The binder covered a largely helical face of octaprenyl diphosphate synthase, a bacterial enzyme that builds isoprenoid chains. One helix supplied most of this surface, with charged side chains flanking a small nonpolar patch, and neighbouring helices and loops formed the rim. The binder was a nanobody of 116 residues, numbered here sequentially along its chain rather than by an antibody scheme.

Target sequence: MVEIGHMRIMEIMSEATNTIAEGEVMQLNNCGNPDTTKEQYLEVIYRKTAKLFESAATIGAVLAGQSNKIEASLNIFGQEMGMAYQLIDDALDYSSSYEMMGKEVGDDLSEGKPTLPLIYALERANPEMQMIIRDAITKKDASHSNKIIDCIEQTGSLALTESKAREASKKAIIALNQLPNNQYKEALISLAEFTVNRSF

Starting nanobody: QVQLQESGGGLVQAGGSLRLSCVASGRTDDLFAIVWFRQAPGKERKFVAAIDDIGTRYAESVKGRFTISRDNAKNTVHLQMNSLKPEDTAVYYCHSEDVYSSEEYWGKGTQVTVSS

The predicted pose of the binder on its target:
Amino acid sequence: MVEIGHMRIMEIMSEATNTIAEGEVMQLNNCGNPDTTKEQYLEVIYRKTAKLFESAATIGAVLAGQSNKIEASLNIFGQEMGMAYQLIDDALDYSSSYEMMGKEVGDDLSEGKPTLPLIYALERANPEMQMIIRDAITKKDASHSNKIIDCIEQTGSLALTESKAREASKKAIIALNQLPNNQYKEALISLAEFTVNRSF
Amino acid sequence: QVQLQESGGGLVQAGGSLRLSCVASGRTDDLFAIVWFRQAPGKERKFVAAIDDIGTRYAESVKGRFTISRDNAKNTVHLQMNSLKPEDTAVYYCHSEDVYSSEEYWGKGTQVTVSS
């Protein structure tokens, strides 16, 4: 490993560690707050999750001695992959197929985490359901989870969340356009596709 | 910056069909999906179907009867509604969101009335 690459890697890791820590604090500040905006949510998942994917992909390019152009492409790929991953993870918390697999549903609700399915639902629900969702977030109370899950489904909030994740996956794949066509590029494309088609 | 315009609504007998269209104009490259909603009189607005670059999704109440599709040449999304029921009577809205700004766009709606 060349000496310049080692310093670059330490720089990337240091920035990533700081950004992830900031994201964890921001997530804690959003817990219990039903007024969390889509923009605040997206900033949290960028810092908490996408930054790690971004840093890992960028470090891979640095270790391989890739050009600045390829490094920038992989940086974008990693960032968008992490966004897609977290968006799908948050959608799965309210998915009926997740529940059918015997996994717990509504864990984010019991922790008062205002994730994108809840944010979309609050924007689209009637006043009665808005009050129920707001109280659930504020009090970290999942006792009305069945009603809230139904609301998330009927408002199309899962569909919108999944579509936002698929758009992030598409951007990740487009970022790879500059890479040579080989089995490694194909593997990265397959990973991006798997990330948004997973049920787990 | 984006305008959505629905068309194709009307009056139809139960068991009949209608085809709705949503035309997107303006800066449409940054939209991540087109979604149909409907609102019956006195009811809340409910999800019907969505289409993005990868696939489609449907509310359970319309699966097998409705088909969403995209005409890429015209920036137009269609909702083919077959085997219509009086319960499908509603104003139908198309909706989208900007990928970057999260700004939401709604059409003015088109009325669908299914007589028994």
């Amino acid at each position: 490993m060349v000496e310049i690459g080692h310093m670059r890697i330490m720089e990337i890791m240091s920035e990533a560690t700081n950004t992830i820590a900031e994201g964890e604090v921001m997530q804690l500040n959003n817990c219990g707050n039903p007024d969390t905006t889509k923009e605040q949510y997206l900033e949290v998942i960028y810092r908490k999750t996408a930054k790690l994917f971004e840093s890992a992909a960028t470090i891979g390019a640095v270790l391989a001695g890739q050009s600045n152009k390829i490094e920038a492409s992989l940086n974008i790929f990693g960032q968008e992959m992490g966004m897609a991953y977290q968006l799908i993870d948050d959608a799965l918390d309210y998915s009926s197929s997740y529940e059918m697999m015997g996994k717990e549903v509504g864990d984010d609700l019991s922790e008062g985490k205002p994730t994108l399915p809840l944010i979309y639902a609050l924007e689209r629900a009637n006043p009665e359901m808005q009050m129920i969702i707001r109280d659930a977030i504020t009090k970290k109370d999942a006792s009305h989870s069945n009603k809230i899950i139904d609301c998330i489904e009927q408002t199309g909030s899962l569909a919108l969340t999944e579509s936002k994740a698929r758009e992030a996956s598409k951007k990740a794949i487009i970022a790879l356009n500059q890479l040579p066509n080989n089995q490694y590029k194909e593997a990265l494309i397959s990973l991006a596709e798997f990330t948004v088609n997973r049920s787990f | 910056q984006v305008q959505l315009q629905e068309s194709g609504g009307g009056l139809v007998q139960a068991g009949g069909s209608l085809r709705l269209s949503c035309v997107a104009s303006g800066r449409t490259d940054d939209l991540f999906a087109i979604v149909w909603f409907r609102q019956a009189p006195g009811k809340e607005r409910k999800f019907v179907a969505a289409i993005d670059d990868i696939g489609t999704r449907y509310a359970e109440s319309v699966k097998g009867r409705f088909t969403i599709s995209r005409d890429n040449a015209k920036n137009t999304v269609h909702l083919q509604m077959n085997s219509l029921k009086p319960e499908d009577t509603a104003v139908y809205y198309c909706h989208s969101e900007d990928v970057y700004s999260s700004e939401e766009y709604w059409g003015k709606g088109t009325q669908v009335t299914v007589s028994s």

At the outset, the nanobody's CDR2 lay against target residues E162, S163, R166 and K170, while F32 and V35 of CDR1 rested on target L160. CDR3 reached across to K38, Y120, R124 and K164, and framework residues met the target around N126 and Q154. Each step made one or more substitutions in the incumbent, the best design up to that point. All structures and outcomes here were computed rather than measured, so they are plausible predictions that await testing.

Step 1, I54K in CDR2, lowered predicted affinity. The isoleucine had packed against target R166, and the lysine did too, so no contact was obviously lost. The likely cost was a positive charge placed beside an arginine, where a nonpolar side chain had served. The starting design remained the incumbent.

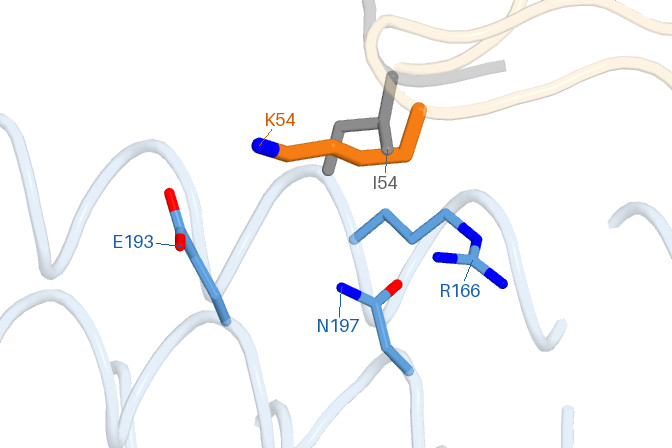
I54K near target R166, E193 and N197, with the old side chain in gray, the new one in orange and target residues in blue. In every panel, a dashed line is a polar contact in that particular model; the text goes by what most predictions agree on, which may be fewer bonds.

With F32H/D52N/S101D in step 2, predicted affinity was much lower, and the model could not place the nanobody with confidence. Binder F32 had lain across target L160, S163, K164 and E167, and D52 had held a hydrogen bond to S163 and a salt bridge to R166. S101 had only grazed target E39. Losing the nonpolar ring or the acid could each have mattered, but this step could not separate them.

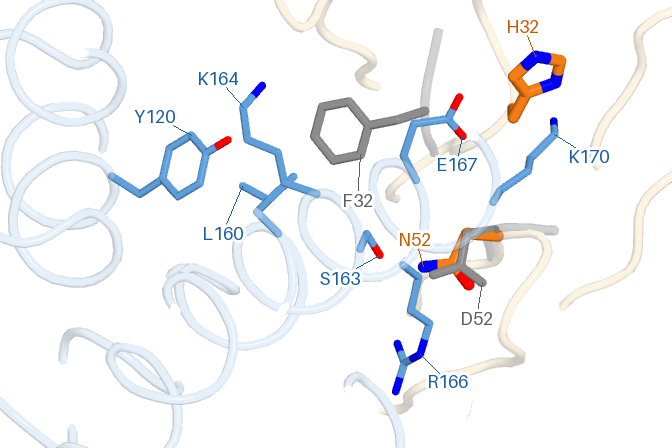
F32H and D52N overlaid on the incumbent's pose, near target L160, S163, K164, R166 and E167.

Step 3 tried D52R alone, and predicted affinity was again much lower, with no reliable binding arrangement. The short aspartate had complemented target R166 while also reaching the hydroxyl of S163. Arginine reversed the charge and added length, which probably turned an attraction into repulsion and crowding.

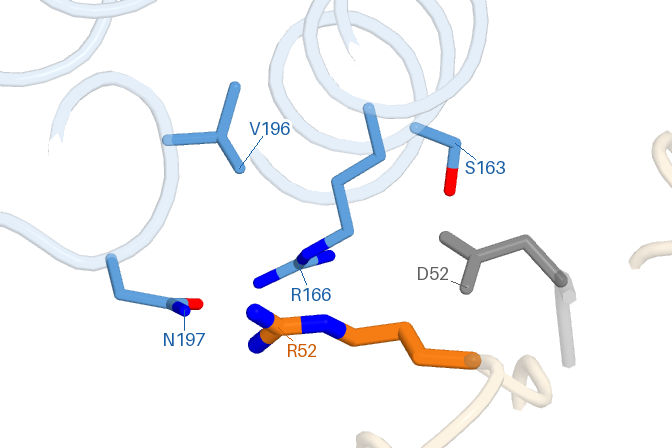
D52R overlaid on the incumbent's pose, beside target S163 and R166.

F32Y/D52Q/E97K, in step 4, gave far lower predicted affinity and left the docking uncertain. Besides altering the CDR1 ring and neutralizing binder position 52, it removed E97 of CDR3, which had formed salt bridges with target K38 and K164 and a hydrogen bond with Y120. A lysine between those target lysines seemed a poor match, although its share of the loss was unknown.

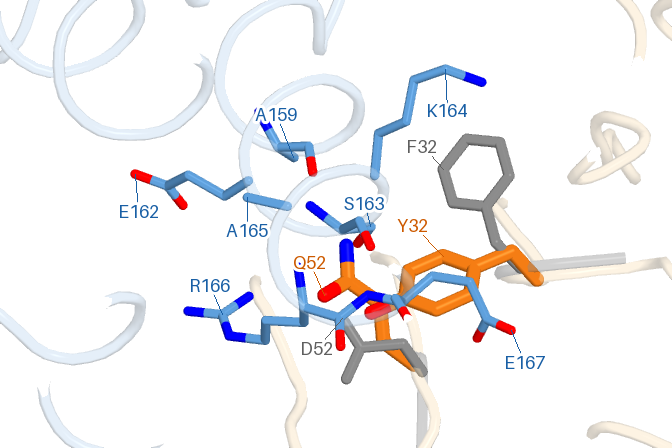
F32Y and D52Q overlaid on the incumbent's pose, near target E162, S163, K164, R166 and E167.

In step 5, S102T left predicted affinity about the same. The CDR3 serine had rested on target K38 and made a backbone hydrogen bond with it. Threonine kept the packing and gave up that bond, while gaining a hydrogen bond and packing with E39. The exchange appeared to be even, and serine was kept.

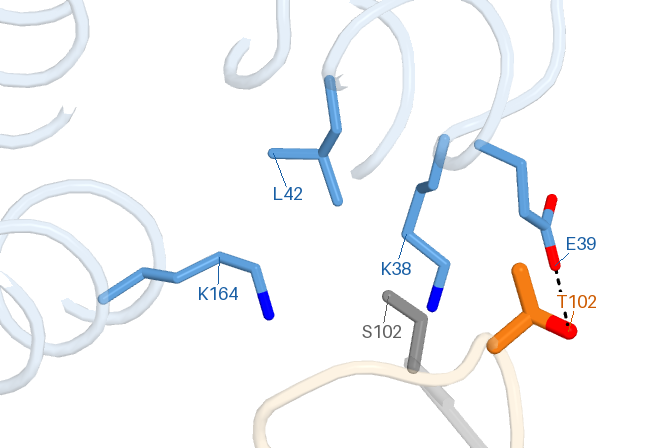
S102T beside target K38, E39 and L42.

Predicted affinity was also essentially unchanged by H95W in step 6. The CDR3 histidine had hydrogen-bonded to target R124, whereas tryptophan leaned on L160. Elsewhere, binder E97 gained packing against target K38, and binder E44 lost its hydrogen bond to N126. Added nonpolar contact may have just repaid the lost polar bonds, and the substitution was not adopted.

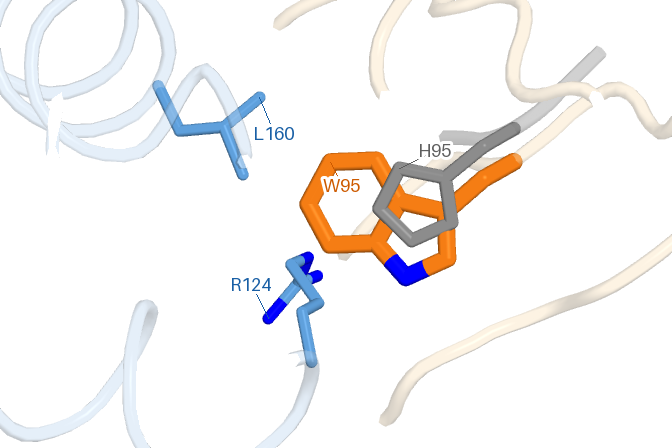
H95W with target R124 and L160.

Step 7 isolated D52N, which made predicted affinity much lower. Asparagine is nearly the size of aspartate and can still hydrogen-bond, but it cannot form the salt bridge with target R166. Even this modest change left the model without a dependable complex, suggesting that the negative charge itself was needed.

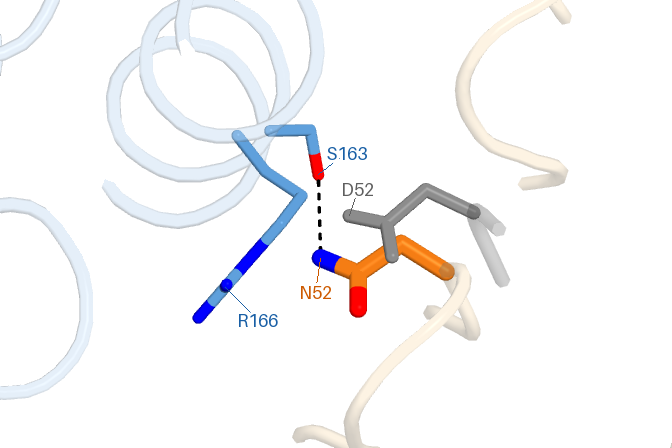
D52N beside target S163 and R166.

For D52K/I54W in step 8, predicted affinity was far lower, and no convincing placement emerged. Both original side chains had engaged target R166, the aspartate by charge and the isoleucine by packing. Since changing D52 alone had already been enough to cause such a loss, the lysine was the likelier cause, and little could be learned about the tryptophan.

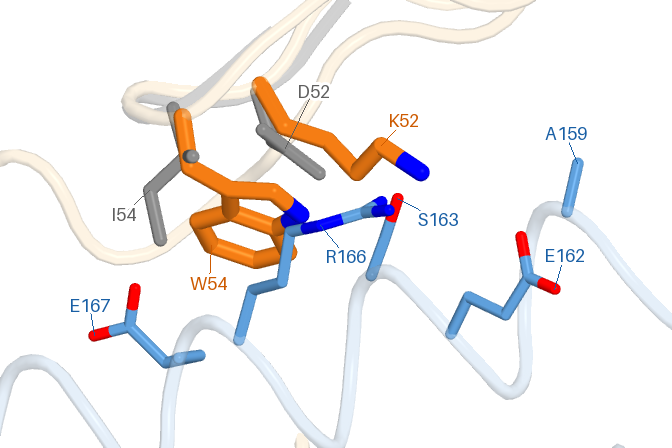
D52K and I54W overlaid on the incumbent's pose, near target E162, S163, R166 and E167.

Step 9 combined F32Q/R57K and yielded lower predicted affinity. Glutamine hydrogen-bonded to and lay against target K164, but gave up the ring's contacts with L160, S163 and E167. Lysine in CDR2 preserved the arginine's packing on A159 and its salt bridge to E162. Binder A33 gained a backbone hydrogen bond to target S163, while D52 lost its hold on that serine. The shrunken packing at position 32 offered the more visible explanation, though neither substitution was tested alone.

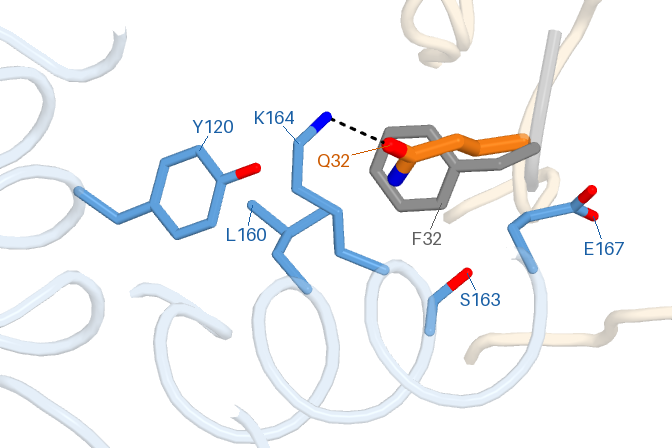
F32Q among target Y120, L160, S163, K164 and E167.

After S101T/E104N in step 10, predicted affinity was much higher. Position 101 only brushed target E39, before and after. Binder E104 had formed salt bridges with target K38 and R124, but had also sat close to the like-charged E123. Asparagine hydrogen-bonded to R124 without that conflict, while binder F47 lost its packing on T155. Relief of repulsion may have outweighed the lost salt bridges, but the gain could be credited only to the pair. Both substitutions entered the new incumbent.

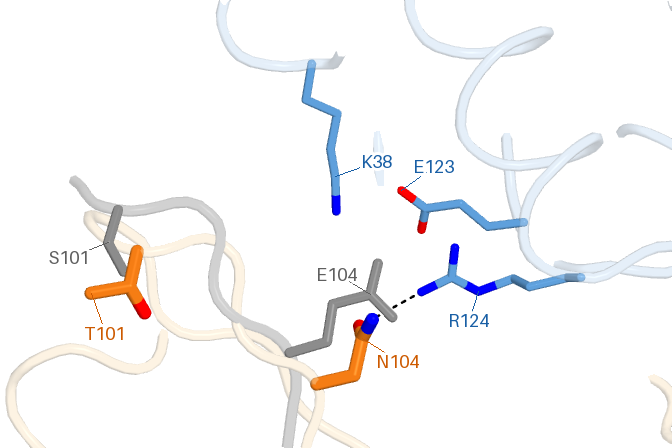
E104N and S101T with target K38, E123 and R124.

S102L, in step 11, made no appreciable difference to predicted affinity. Leucine extended the serine's packing from target K38 to E39 and L42, and made a backbone hydrogen bond with K38. As with threonine, extra contact here brought no evident benefit, perhaps because it lay at the edge of the interface. The incumbent kept its serine.

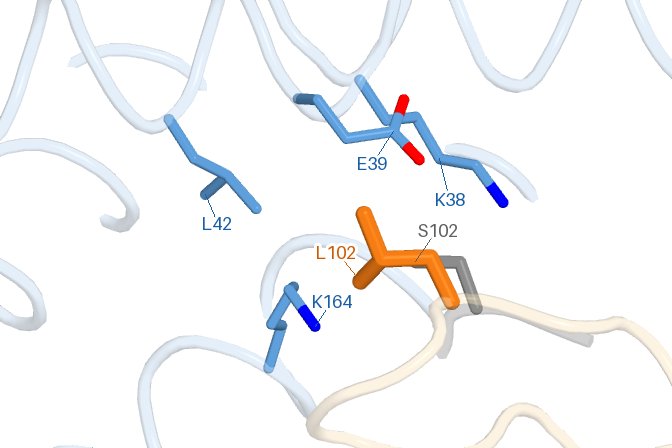
S102L beside target K38, E39 and L42.

Step 12, R57F, resulted in lower predicted affinity. The ring packed against target A159, E162 and R166, but could not reproduce the arginine's salt bridge with E162. Binder F32 also came away from L160, framework F37 shifted from T155 to R124, and F47 regained T155. Broader packing apparently did not compensate for the lost charge pair and these shifts.

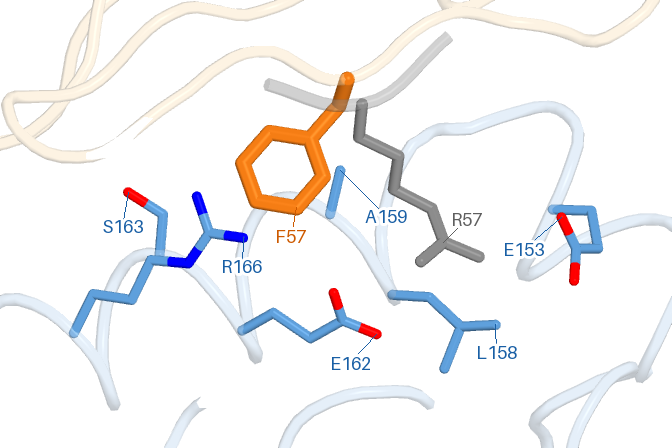
R57F near target E153, L158, A159, E162 and R166.

Predicted affinity was likewise lower with G55S/R57G in step 13. The new serine touched target R166, where glycine had made no lasting contact, but removing the arginine abandoned A159 and E162. Binder F32, F37 and F47 shifted as in the previous step, D52 lost packing on S163, and N104 gained a hydrogen bond to E123. This fitted a need for arginine at position 57 and left the serine's own effect unresolved.

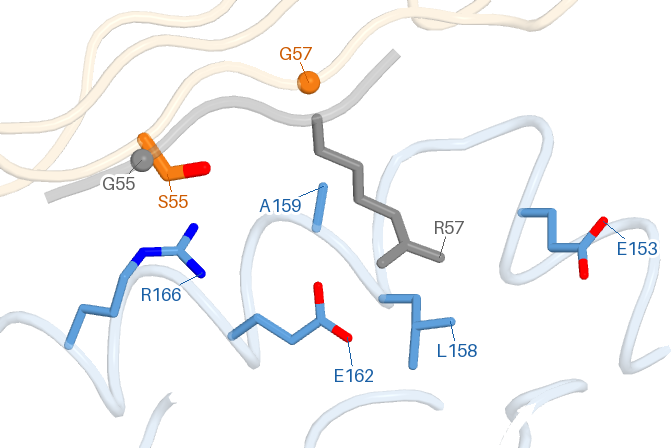
R57G and G55S near target E153, A159, E162 and R166.

In step 14, V99A held predicted affinity roughly level. In the incumbent, this CDR3 valine made only glancing contact with target K164, E167 and K171, so trimming it probably cost little. Alanine made a backbone hydrogen bond with K164, which brought no clear advantage, and the valine stayed.

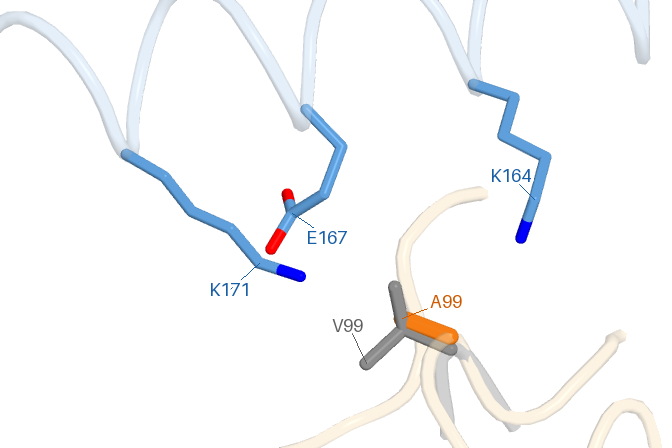
V99A near target K164, E167 and K171.

G55A, in step 15, gave higher predicted affinity. Glycine had offered the target no steady contact, whereas alanine's methyl group rested against R166, an arginine already engaged by binder D52 and I54. It probably added packing without disturbing the salt bridge, and may also have stiffened CDR2. This design became the incumbent.

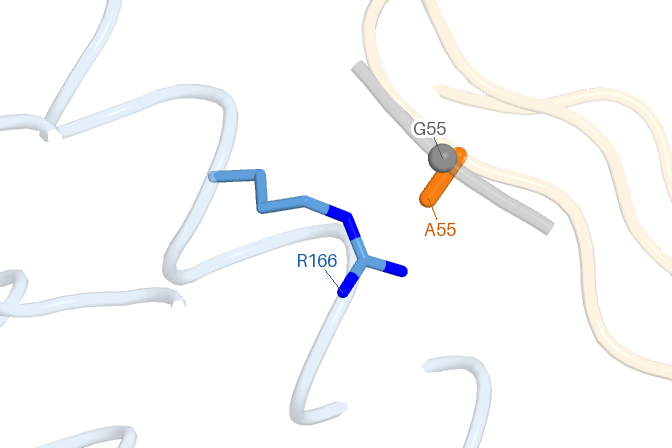
G55A beside target R166.

Step 16 introduced D52S/A55T/N104H, and predicted affinity was much lower, with the complex no longer confidently modelled. Binder D52 and A55 had both pressed on target R166, while N104 only skimmed K38, E123 and R124 in this incumbent. Losing the aspartate's charge could account for the result, as in earlier steps, so the threonine and histidine could not be judged.

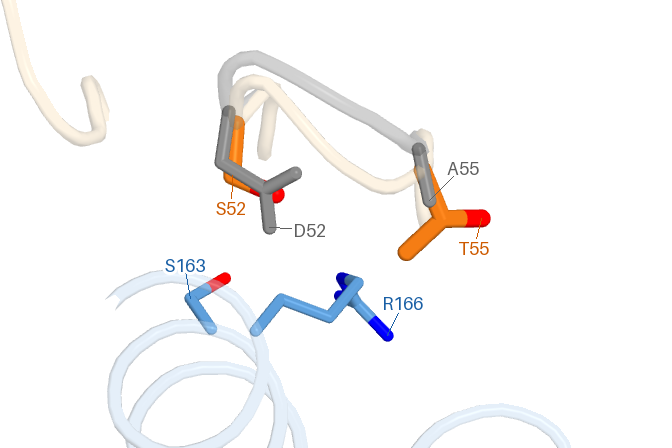
D52S and A55T overlaid on the incumbent's pose, beside target S163 and R166.

With I54W/V99N/S102L in step 17, predicted affinity was higher. Where isoleucine had touched only target R166, tryptophan also spread over S169, K170, I173, E193 and V196. N99 kept the backbone hydrogen bond to K164, added another through its side chain, and packed on E167. L102 again reached beyond K38 to E39 and L42. Binder N104 gained a hydrogen bond to E123, while E97 lost its salt bridge with K164.

The broad tryptophan contact, this time with D52 intact, was an attractive explanation, especially as S102L alone had been neutral. No variant separated it from V99N, however. All three substitutions were carried forward.

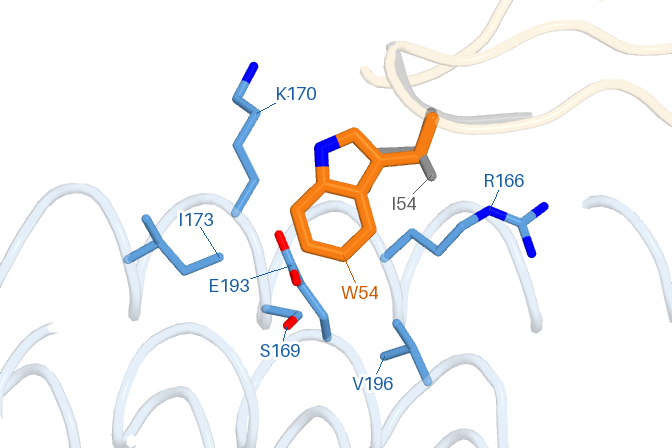
I54W among target R166, S169, K170, I173, E193 and V196.

The best design overall came from step 17 and carried I54W/G55A/V99N/S101T/S102L/E104N. Its predicted affinity was much higher than that of the starting nanobody, and its interface was modelled with confidence.

Final nanobody: QVQLQESGGGLVQAGGSLRLSCVASGRTDDLFAIVWFRQAPGKERKFVAAIDDWATRYAESVKGRFTISRDNAKNTVHLQMNSLKPEDTAVYYCHSEDNYTLENYWGKGTQVTVSS

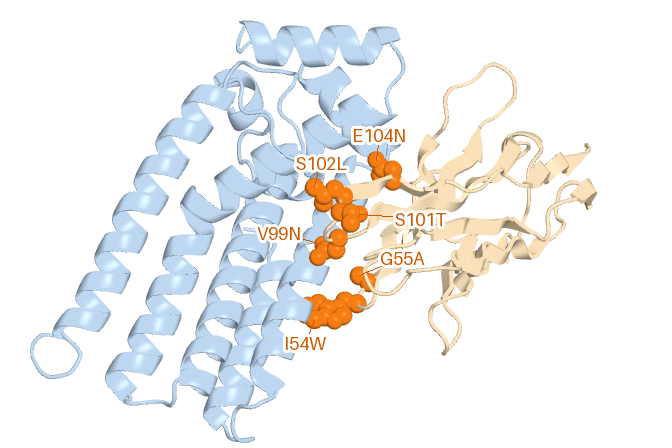
The whole final complex, with the target in pale blue, the binder in pale orange and side chains that differ from the start as orange spheres.

Above all, the predictions favored a binder built around target R166, with aspartate at binder position 52 pairing with it and hydrogen-bonding to S163. Every design lacking that aspartate lost its confident placement, even with asparagine. Nearby, they favored alanine over glycine at 55 and a nonpolar side chain over lysine at 54, where tryptophan reached toward target I173 and V196. Arginine at 57, paired with target E162 and eventually E153, fared better than any design that replaced it. Phenylalanine at 32 over target L160 and glutamate at 97 by K38 and Y120 looked worth keeping, although both were changed only in combinations.

In CDR3, the predictions favored T101 together with a neutral asparagine at 104, facing the mixed charges of target E123 and R124. Positions 95, 99 and 102 tolerated the single substitutions tried, with no clear gain. The changes to avoid were neutralizing or reversing the charge at 52, placing lysine at 54, removing the arginine at 57 and, more tentatively, putting an acid back beside target E123.